Fitting an antibody to a Helicobacter DUF493 protein

Charged side chains are comfortable in water, and a binder that covers them has to replace the hydrogen bonds it takes away. Nonpolar side chains instead need a close fit. This site on a DUF493 domain-containing protein from Helicobacter posed both problems, with helical glutamates lying beside loops and strands of mixed polar and oily character.

Target sequence: MQTLEGKPQIDYPTQWEYRLIGSQREALLALIEEVIEHPSVIKDGQQSSGGKFVSVIVQTLVQDEAERDRIFMRFKQSSVVNLVL

Starting antibody Fv: VH: QVQLVQSGGEVKKPGASVKVSCKASGYTSTNLGISWVRQAPGQGLEWMGWINLNSGRTNYEQKFQGRVTMTTDTSTGTAYMELRSLTSDDTAVYYCARFVHFTPYENESRQEAVWGQGTTVTVSS VL: DIQLTQSPDSLAVSLGERATINCKSSQSLLFFGSDKNYLAWYQQKPGQPPKLLIYWASTRASGVPDRFSGSGSGTDFTLTISSLQAEDVAVYYCQQDFTRPTTFGGGTKVDIK

Modelled complex:
């Protein structure tokens, strides 16, 4: 969540978390390996009602805001991701 | 468990190209990244690049950009590395390998690397 | 890129004695999210691919004898062979897989004195 003053103050490098929501778990894992270049911790999230969507949570090191945002955009732009948080 | 089996050794002339294959087996269609690493006689290990078997995306070491092409055949689970414009300095054993550095948050799993048997490429005039 | 410096370049050790190999990284290999150091040790004998001995700096791979141990954190790491056997004659490499490109140390040749 953004602060009331705009951008939050974050000291880098830091750990950042992404939640990827899509229909195919293996495709999400493949995307993470493709996009993430630093160590990560990965865990499964919950499936949506009806089983149409799954989520995968990835926590990784980000070196600066530019890298953090590049990772987000690469996840967001992928056809295997319905939503990135 | 994953096994990596490589194509046989080759002898090439300077200026030629070589294409080495690496077949991955024993996986259940999970994500696989394959690295290529070479070792010249009596020398250390040199990472050349990486390819994702599912997407075909690549990352090449800068030294090899322009001379190397890595590809995949997803139907057979096979990765390929082609090195062009060979010189005697390219004489080496070429390995494919899988390095995995994901760590499950709830449970730690072993992250054991897997290496192919190596492919000897000899470049002689 | 992360540079790994191994020392010594070679060493000779009497059978049954301790062998110690050092690896120094140009950057920390510790990821606080996992509390792991992404440093591995390999053994390589002539004509063979490298064999994984240790990962996460101190975890022995499957089937590796307990005379092999890894220690260290951050930038300074050590491989120890507590009682050298004849079959341990090989070249040993450290590897970081903290970030791409993965990189290797220059190797340490271990011989019997």
């Amino acid at each position: 969540m953004q602060t009331l003053e705009g951008k939050p103050q974050i000291d880098y490098p830091t750990q950042w978390e992404y939640r990827l929501i899509g229909s195919q778990r293996e495709a999400l894992l493949a995307l993470i390996e493709e996009v993430i270049e630093h160590p990560s911790v990965i865990k499964d999230g919950q499936q949506s009602s009806g089983g149409k969507f799954v989520s995968v949570i990835v926590q990784t090191l980000v070196q600066d805001e530019a890298e953090r945002d590049r990772i987000f955009m690469r996840f967001k732009q992928s056809s295997v991701v319905n939503l990135v948080l | 468990q994953v096994q990596l089996v490589q194509s046989g050794g080759e002898v090439k002339k300077p200026g030629a190209s070589v294409k080495v294959s690496c077949k991955a087996s024993g996986y259940t269609s999970t994500n696989l990244g394959i690295s290529w690493v070479r070792q010249a006689p009596g020398q250390g290990l040199e990472w050349m690049g990486w390819i994702n078997l599912n997407s075909g995306r690549t990352n090449y070491e800068q030294k090899f950009q322009g001379r190397v092409t890595m590809t995949t055949d997803t139907s057979t689970g096979t990765a390929y590395m082609e090195l062009r414009s060979l010189t005697s300095d390219d004489t080496a054993v070429y390995y494919c390998a899988r390095f995995v550095h994901f760590t499950p948050y709830e449970n730690e799993s072993r992250q054991e690397a897997v290496w192919g048997q190596g492919t000897t490429v000899t470049v002689s005039s | 890129d992360i540079q790994l410096t191994q020392s010594p370049d070679s060493l000779a050790v009497s059978l049954g004695e301790r062998a110690t190999i050092n690896c120094k990284s140009s950057q920390s290999l510790l990821f606080f999210g996992s509390d792991k150091n992404y440093l591995a040790w390999y053994q390589q004998k002539p004509g063979q691919p490298p064999k994984l001995l240790i990962y996460w700096a101190s975890t022995r791979a499957s089937g590796v004898p307990d005379r092999f141990s890894g220690s260290g954190s951050g930038t300074d790491f050590t491989l120890t062979i507590s009682s050298l056997q004849a079959e341990d004659v090989a070249v040993y490499y450290c590897q970081q897989d903290f970030t791409r490109p993965t990189t290797f140390g220059g190797g340490t040749k271990v011989d019997i004195k």

All structures and binding effects here were predicted in silico, not measured. H: and L: mark the antibody's heavy and light chains, each numbered sequentially, and residues without a prefix belong to the target. Each round tested a mutation against the working design, the best one up to that point.

Round 1. H:N31Q lengthened an amide in CDR-H1 that rested against A30 and hydrogen-bonded to E33. The mutation was predicted to be neutral and was not kept. Glutamine only grazed E33, suggesting that the original contacts contributed little in this pose.

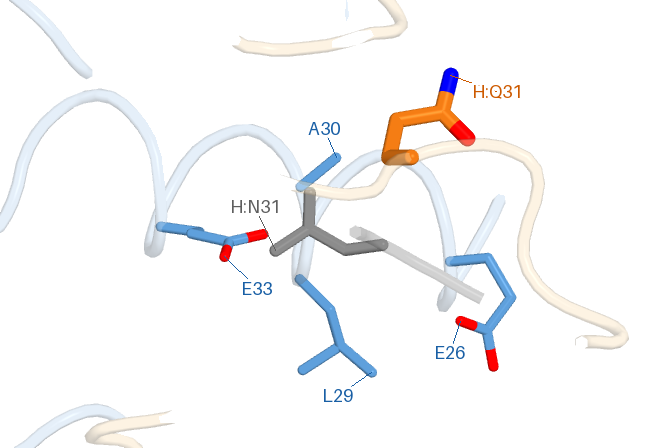
H:N31Q near A30 and E33, with the old side chain in gray, the new one in orange and target residues in blue. Dashes in these pictures mark polar contacts in a single prediction; a bond that most other predictions lack is treated as absent in the text.

Round 2. H:F102P replaced a CDR-H3 phenylalanine that just brushed E33. It was expected to enhance affinity and entered the working design. The pose shifted: proline lay against H38 and formed a backbone-to-backbone hydrogen bond with S40, while H:W50 and H:R57 engaged E37. Its ring may have held the loop in a shape suited to pairing with the target's strand.

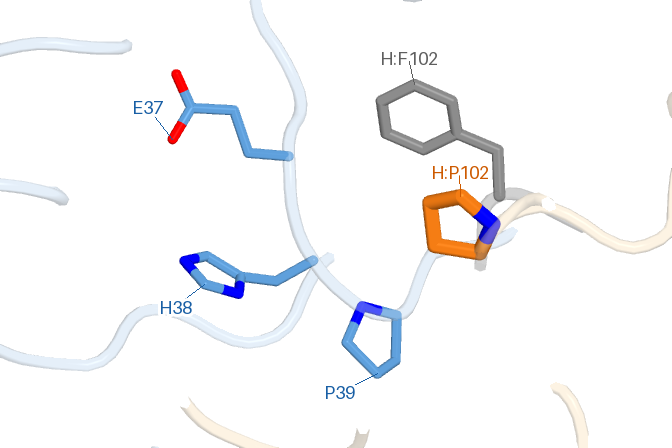
H:F102P with E37, H38 and P39, the old binder overlaid on the new pose.

Round 3. H:R110H altered a CDR-H3 arginine that formed a salt bridge with E33. The prediction was deleterious. Histidine, shorter and mostly uncharged, found no lasting partner, and the pose moved, taking H:W50 off E37. That wider rearrangement may have mattered as much as the missing bridge.

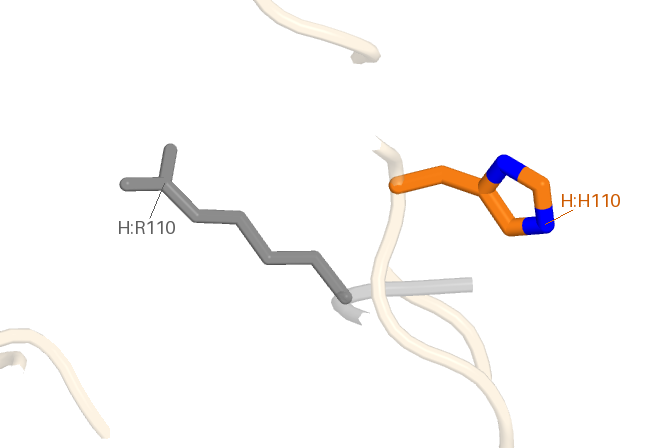
H:R110H, with the old binder overlaid on the new pose and no target residue near enough to draw.

Round 4. L:F98V shrank the CDR-L3 side chain that sat against L61. This was predicted to be strongly deleterious. No reliable pose emerged, so the explanation is tentative, but valine was probably too short to cover the leucine.

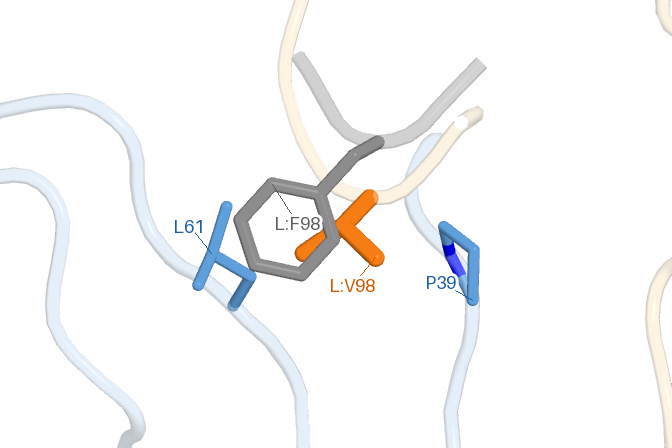
L:F98V beside P39 and L61.

Round 5. L:F32P put proline into CDR-L1, where phenylalanine lightly touched Q15. Affinity was expected to drop sharply, and the complex could not be modelled with confidence. So faint a contact hardly explained this; proline may have distorted the loop carrying the neighboring L:F31.

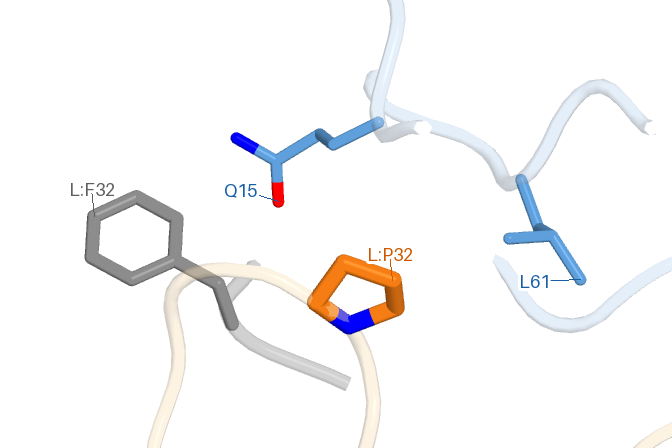
L:F32P near Q15 and L61.

Round 6. H:S29K added a positive charge at a CDR-H1 position with no stable target contact. Predicted to be beneficial, it was carried forward. Lysine barely reached E33, but H:S55 regained a hydrogen bond to E34 and L:T99 settled against Q63. General attraction to the acidic helix was a plausible cause. The H:R110 salt bridge disappeared, so it was apparently dispensable.

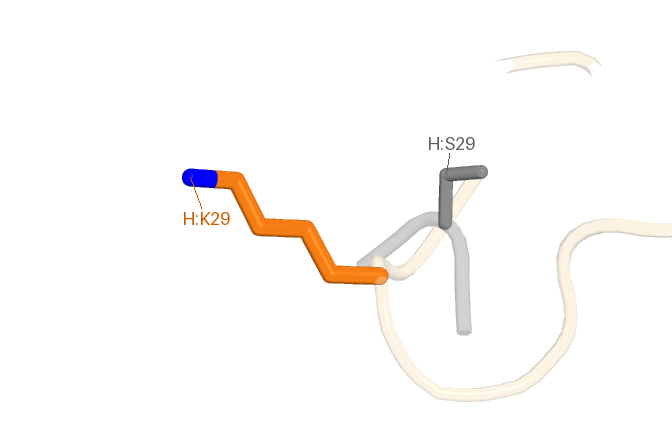
H:S29K, with no target residue close enough to show.

Round 7. H:P104I exchanged a CDR-H3 proline that skimmed S40. The mutation was expected to reduce affinity greatly. Isoleucine made backbone hydrogen bonds with S40 and I42, yet H:H101 lost its bond to E33 and H:W50 left E37. The freer loop may have gained the strand at the expense of these acidic residues.

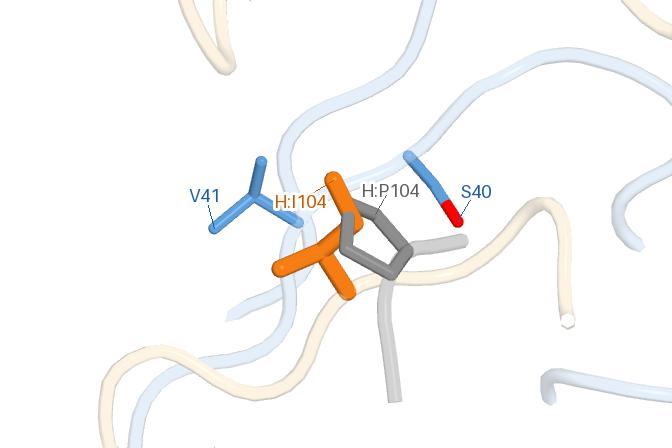
H:P104I alongside S40 and V41.

Round 8. H:R57E reversed the charge of a CDR-H2 arginine that formed a salt bridge with E37 while lying against the like-charged R70. The predicted effect was severely deleterious. Glutamate paired with R70 but now faced E37, and hydrogen bonds to E33 and E34 were lost elsewhere. The surrounding acids probably outweighed the attraction to R70.

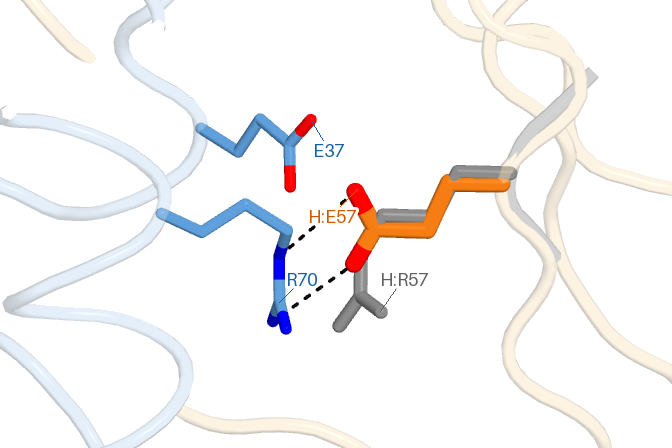
H:R57E with E37 and R70, the old binder overlaid on the new pose.

Round 9. L:T99Q changed a CDR-L3 threonine nestled against P13 and Q63. It was expected to reduce affinity. Glutamine kept only glancing contact with both, suggesting that a compact, branched side chain fitted better than a long, flexible one.

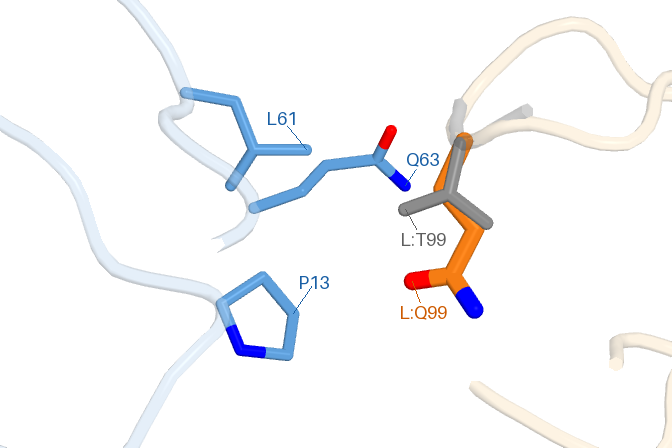
L:T99Q among P13, L61 and Q63.

Round 10. H:R57Q placed a neutral amide where arginine met E37 and R70. It was predicted to be deleterious, though less so than glutamate. Glutamine still leaned on R70 but gave up the E37 salt bridge. The order of positive, then neutral, then negative pointed to E37 as the more important charge partner.

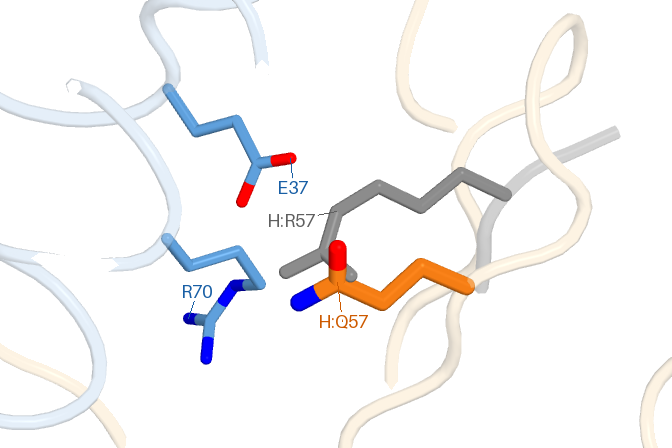
H:R57Q near E37 and R70.

Round 11. H:T30S removed a methyl group from a CDR-H1 residue at the fringe of E33. A large reduction in affinity was predicted. Serine touched E33 just as lightly, but H:N54 and H:S55 both lost their hydrogen bonds to E34. Threonine may have helped position the adjacent CDR-H2 loop.

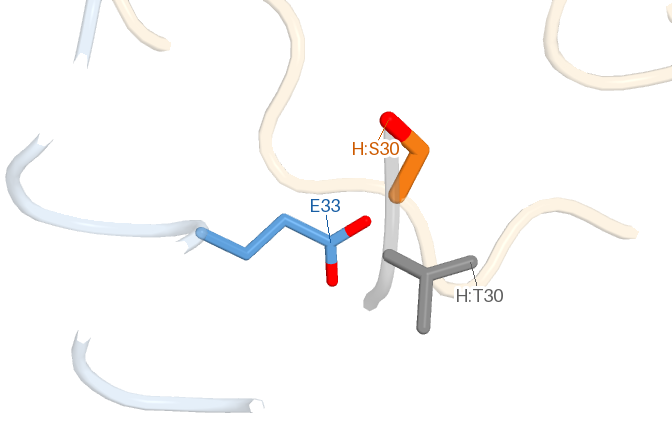
H:T30S next to E33.

Round 12. L:F31W enlarged a CDR-L1 ring that covered Q15, P39, S40, T60 and L61. This was predicted to be highly deleterious. Tryptophan also reached V41 and Q59, but the pose shifted, breaking the H:N54 bond to E34 and pulling H:W50 off E37. The extra bulk seemed to lever the heavy chain out of place.

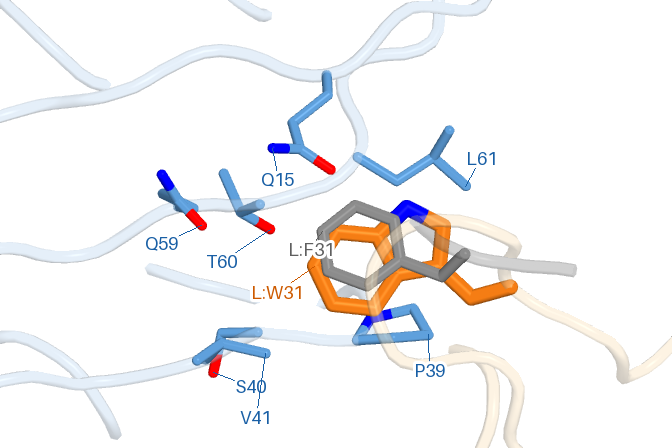
L:F31W against Q15, P39, S40, V41, Q59, T60 and L61.

Round 13. H:N52D turned a CDR-H2 amide at the edge of E34 into an acid. Expected affinity fell steeply, and no trustworthy pose was found. Aspartate likely repelled E34, and it lacked asparagine's ability to donate a side-chain hydrogen bond.

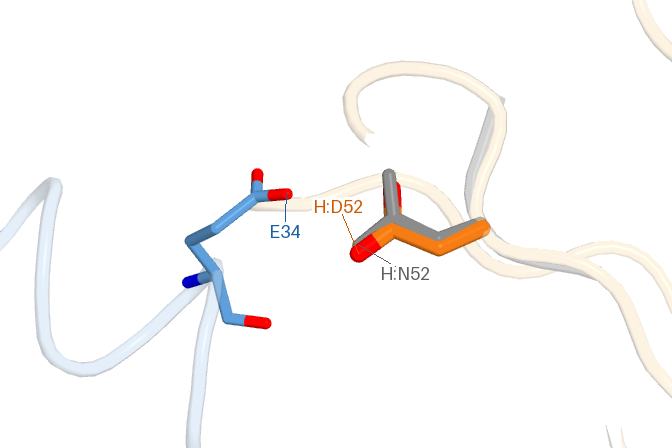
H:N52D near E34, the variant overlaid on the earlier design's pose.

Round 14. L:F98A cut the ring that contacted L61 down to a methyl group. Like valine, alanine was predicted to be strongly deleterious and left the pose uncertain. Both results suggested that this spot needed a large nonpolar surface.

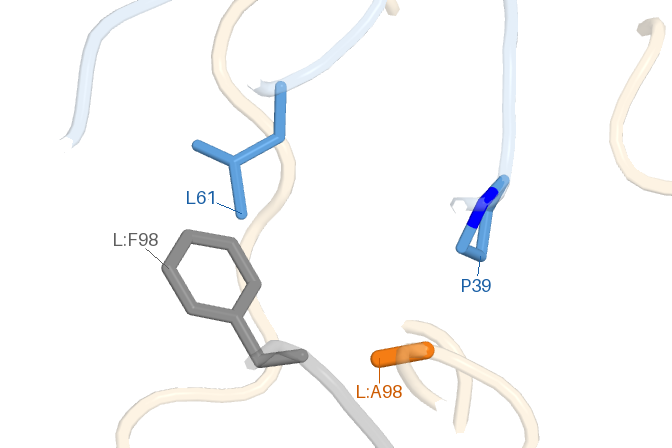
L:F98A beside P39 and L61.

Round 15. H:L32G deleted a CDR-H1 side chain that lightly met E33 and E34. It was expected to reduce affinity substantially. Glycine held no contact, and H:S55 again let go of E34. Leucine had perhaps braced the loops facing the helix.

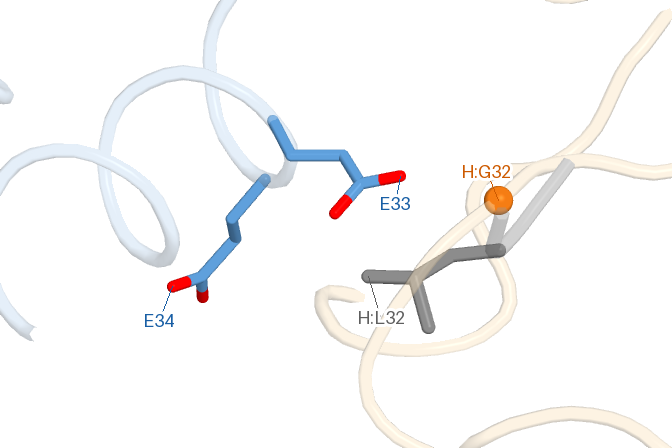
H:L32G near E33 and E34.

Round 16. L:R100H replaced a CDR-L3 arginine that lay along E37 and H38, with a salt bridge to E37 and a backbone hydrogen bond to Q63. The mutation was predicted to be deleterious. Of those contacts only the backbone bond survived, presumably because histidine lacked arginine's reach and dependable charge.

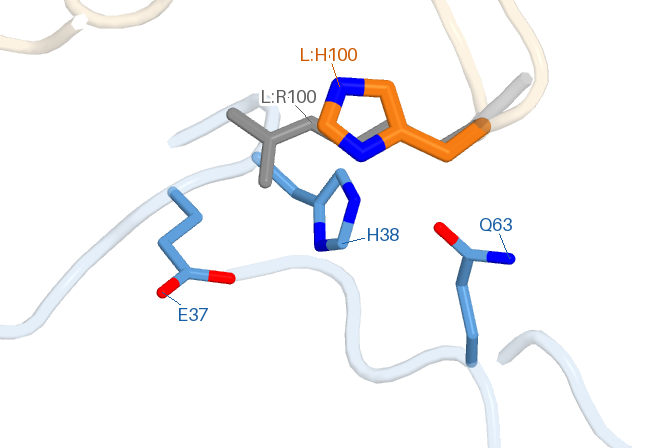
L:R100H with E37, H38 and Q63.

Round 17. H:S55T added a methyl group to the CDR-H2 serine that hydrogen-bonded to E34. Reduced affinity was the expected result. Threonine merely grazed E34 and R74, and the H:N54 and H:H101 bonds to the helix vanished. Branching may have crowded the loop and misdirected the hydroxyl.

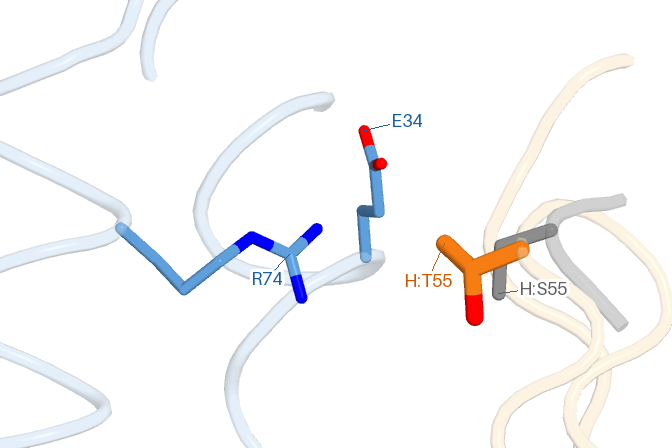
H:S55T near E34 and R74.

Round 18. L:G33P substituted a CDR-L1 glycine whose backbone hydrogen-bonded to Q15. The mutation was predicted to be beneficial and joined the working design. Proline traded that bond for packing against Q15 and Q59, and probably stiffened the loop as well. Its contrast with L:F32P suggested how much proline's effect depended on exact placement.

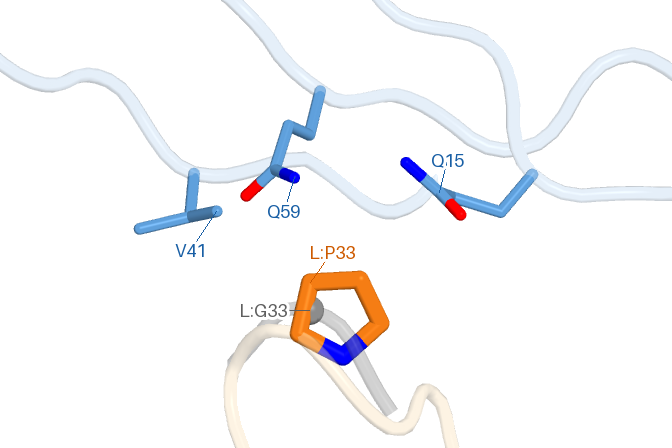
L:G33P with Q15, V41 and Q59.

The best design overall combined H:F102P, H:S29K and L:G33P. It was predicted to bind far better than the starting antibody, with a confidently modelled interface.

Final sequence: VH: QVQLVQSGGEVKKPGASVKVSCKASGYTKTNLGISWVRQAPGQGLEWMGWINLNSGRTNYEQKFQGRVTMTTDTSTGTAYMELRSLTSDDTAVYYCARFVHPTPYENESRQEAVWGQGTTVTVSS VL: DIQLTQSPDSLAVSLGERATINCKSSQSLLFFPSDKNYLAWYQQKPGQPPKLLIYWASTRASGVPDRFSGSGSGTDFTLTISSLQAEDVAVYYCQQDFTRPTTFGGGTKVDIK

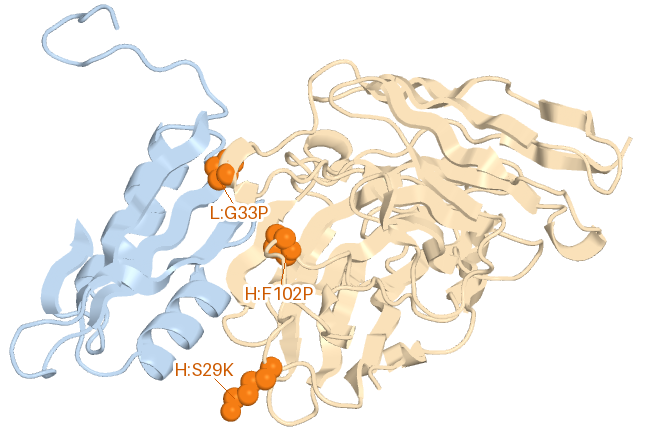
The final complex, with the target in pale blue, the binder in pale orange and the mutated side chains as orange spheres.

For this target, the predictions favored hydrogen-bond donors and positive charge opposite the acidic residues. H:N52, H:N54 and H:S55 surrounded E34, H:H101 met E33, and H:R57 and L:R100 paired with E37, which H:W50 also covered. Lysine was preferred to serine at H:29, while H:T30 and H:L32 seemed to provide support.

Across the strands and neighboring loops, they favored a closely sized fit: phenylalanine at L:31 over P39 and L61, another at L:98 on L61, and compact threonine at L:99. Proline suited H:102, H:104 and L:33, but not L:32. The changes to avoid were acids facing E34 or E37, smaller side chains at L:98, and extra bulk at L:31 or H:55, along with new contacts gained at the cost of the network around the glutamates.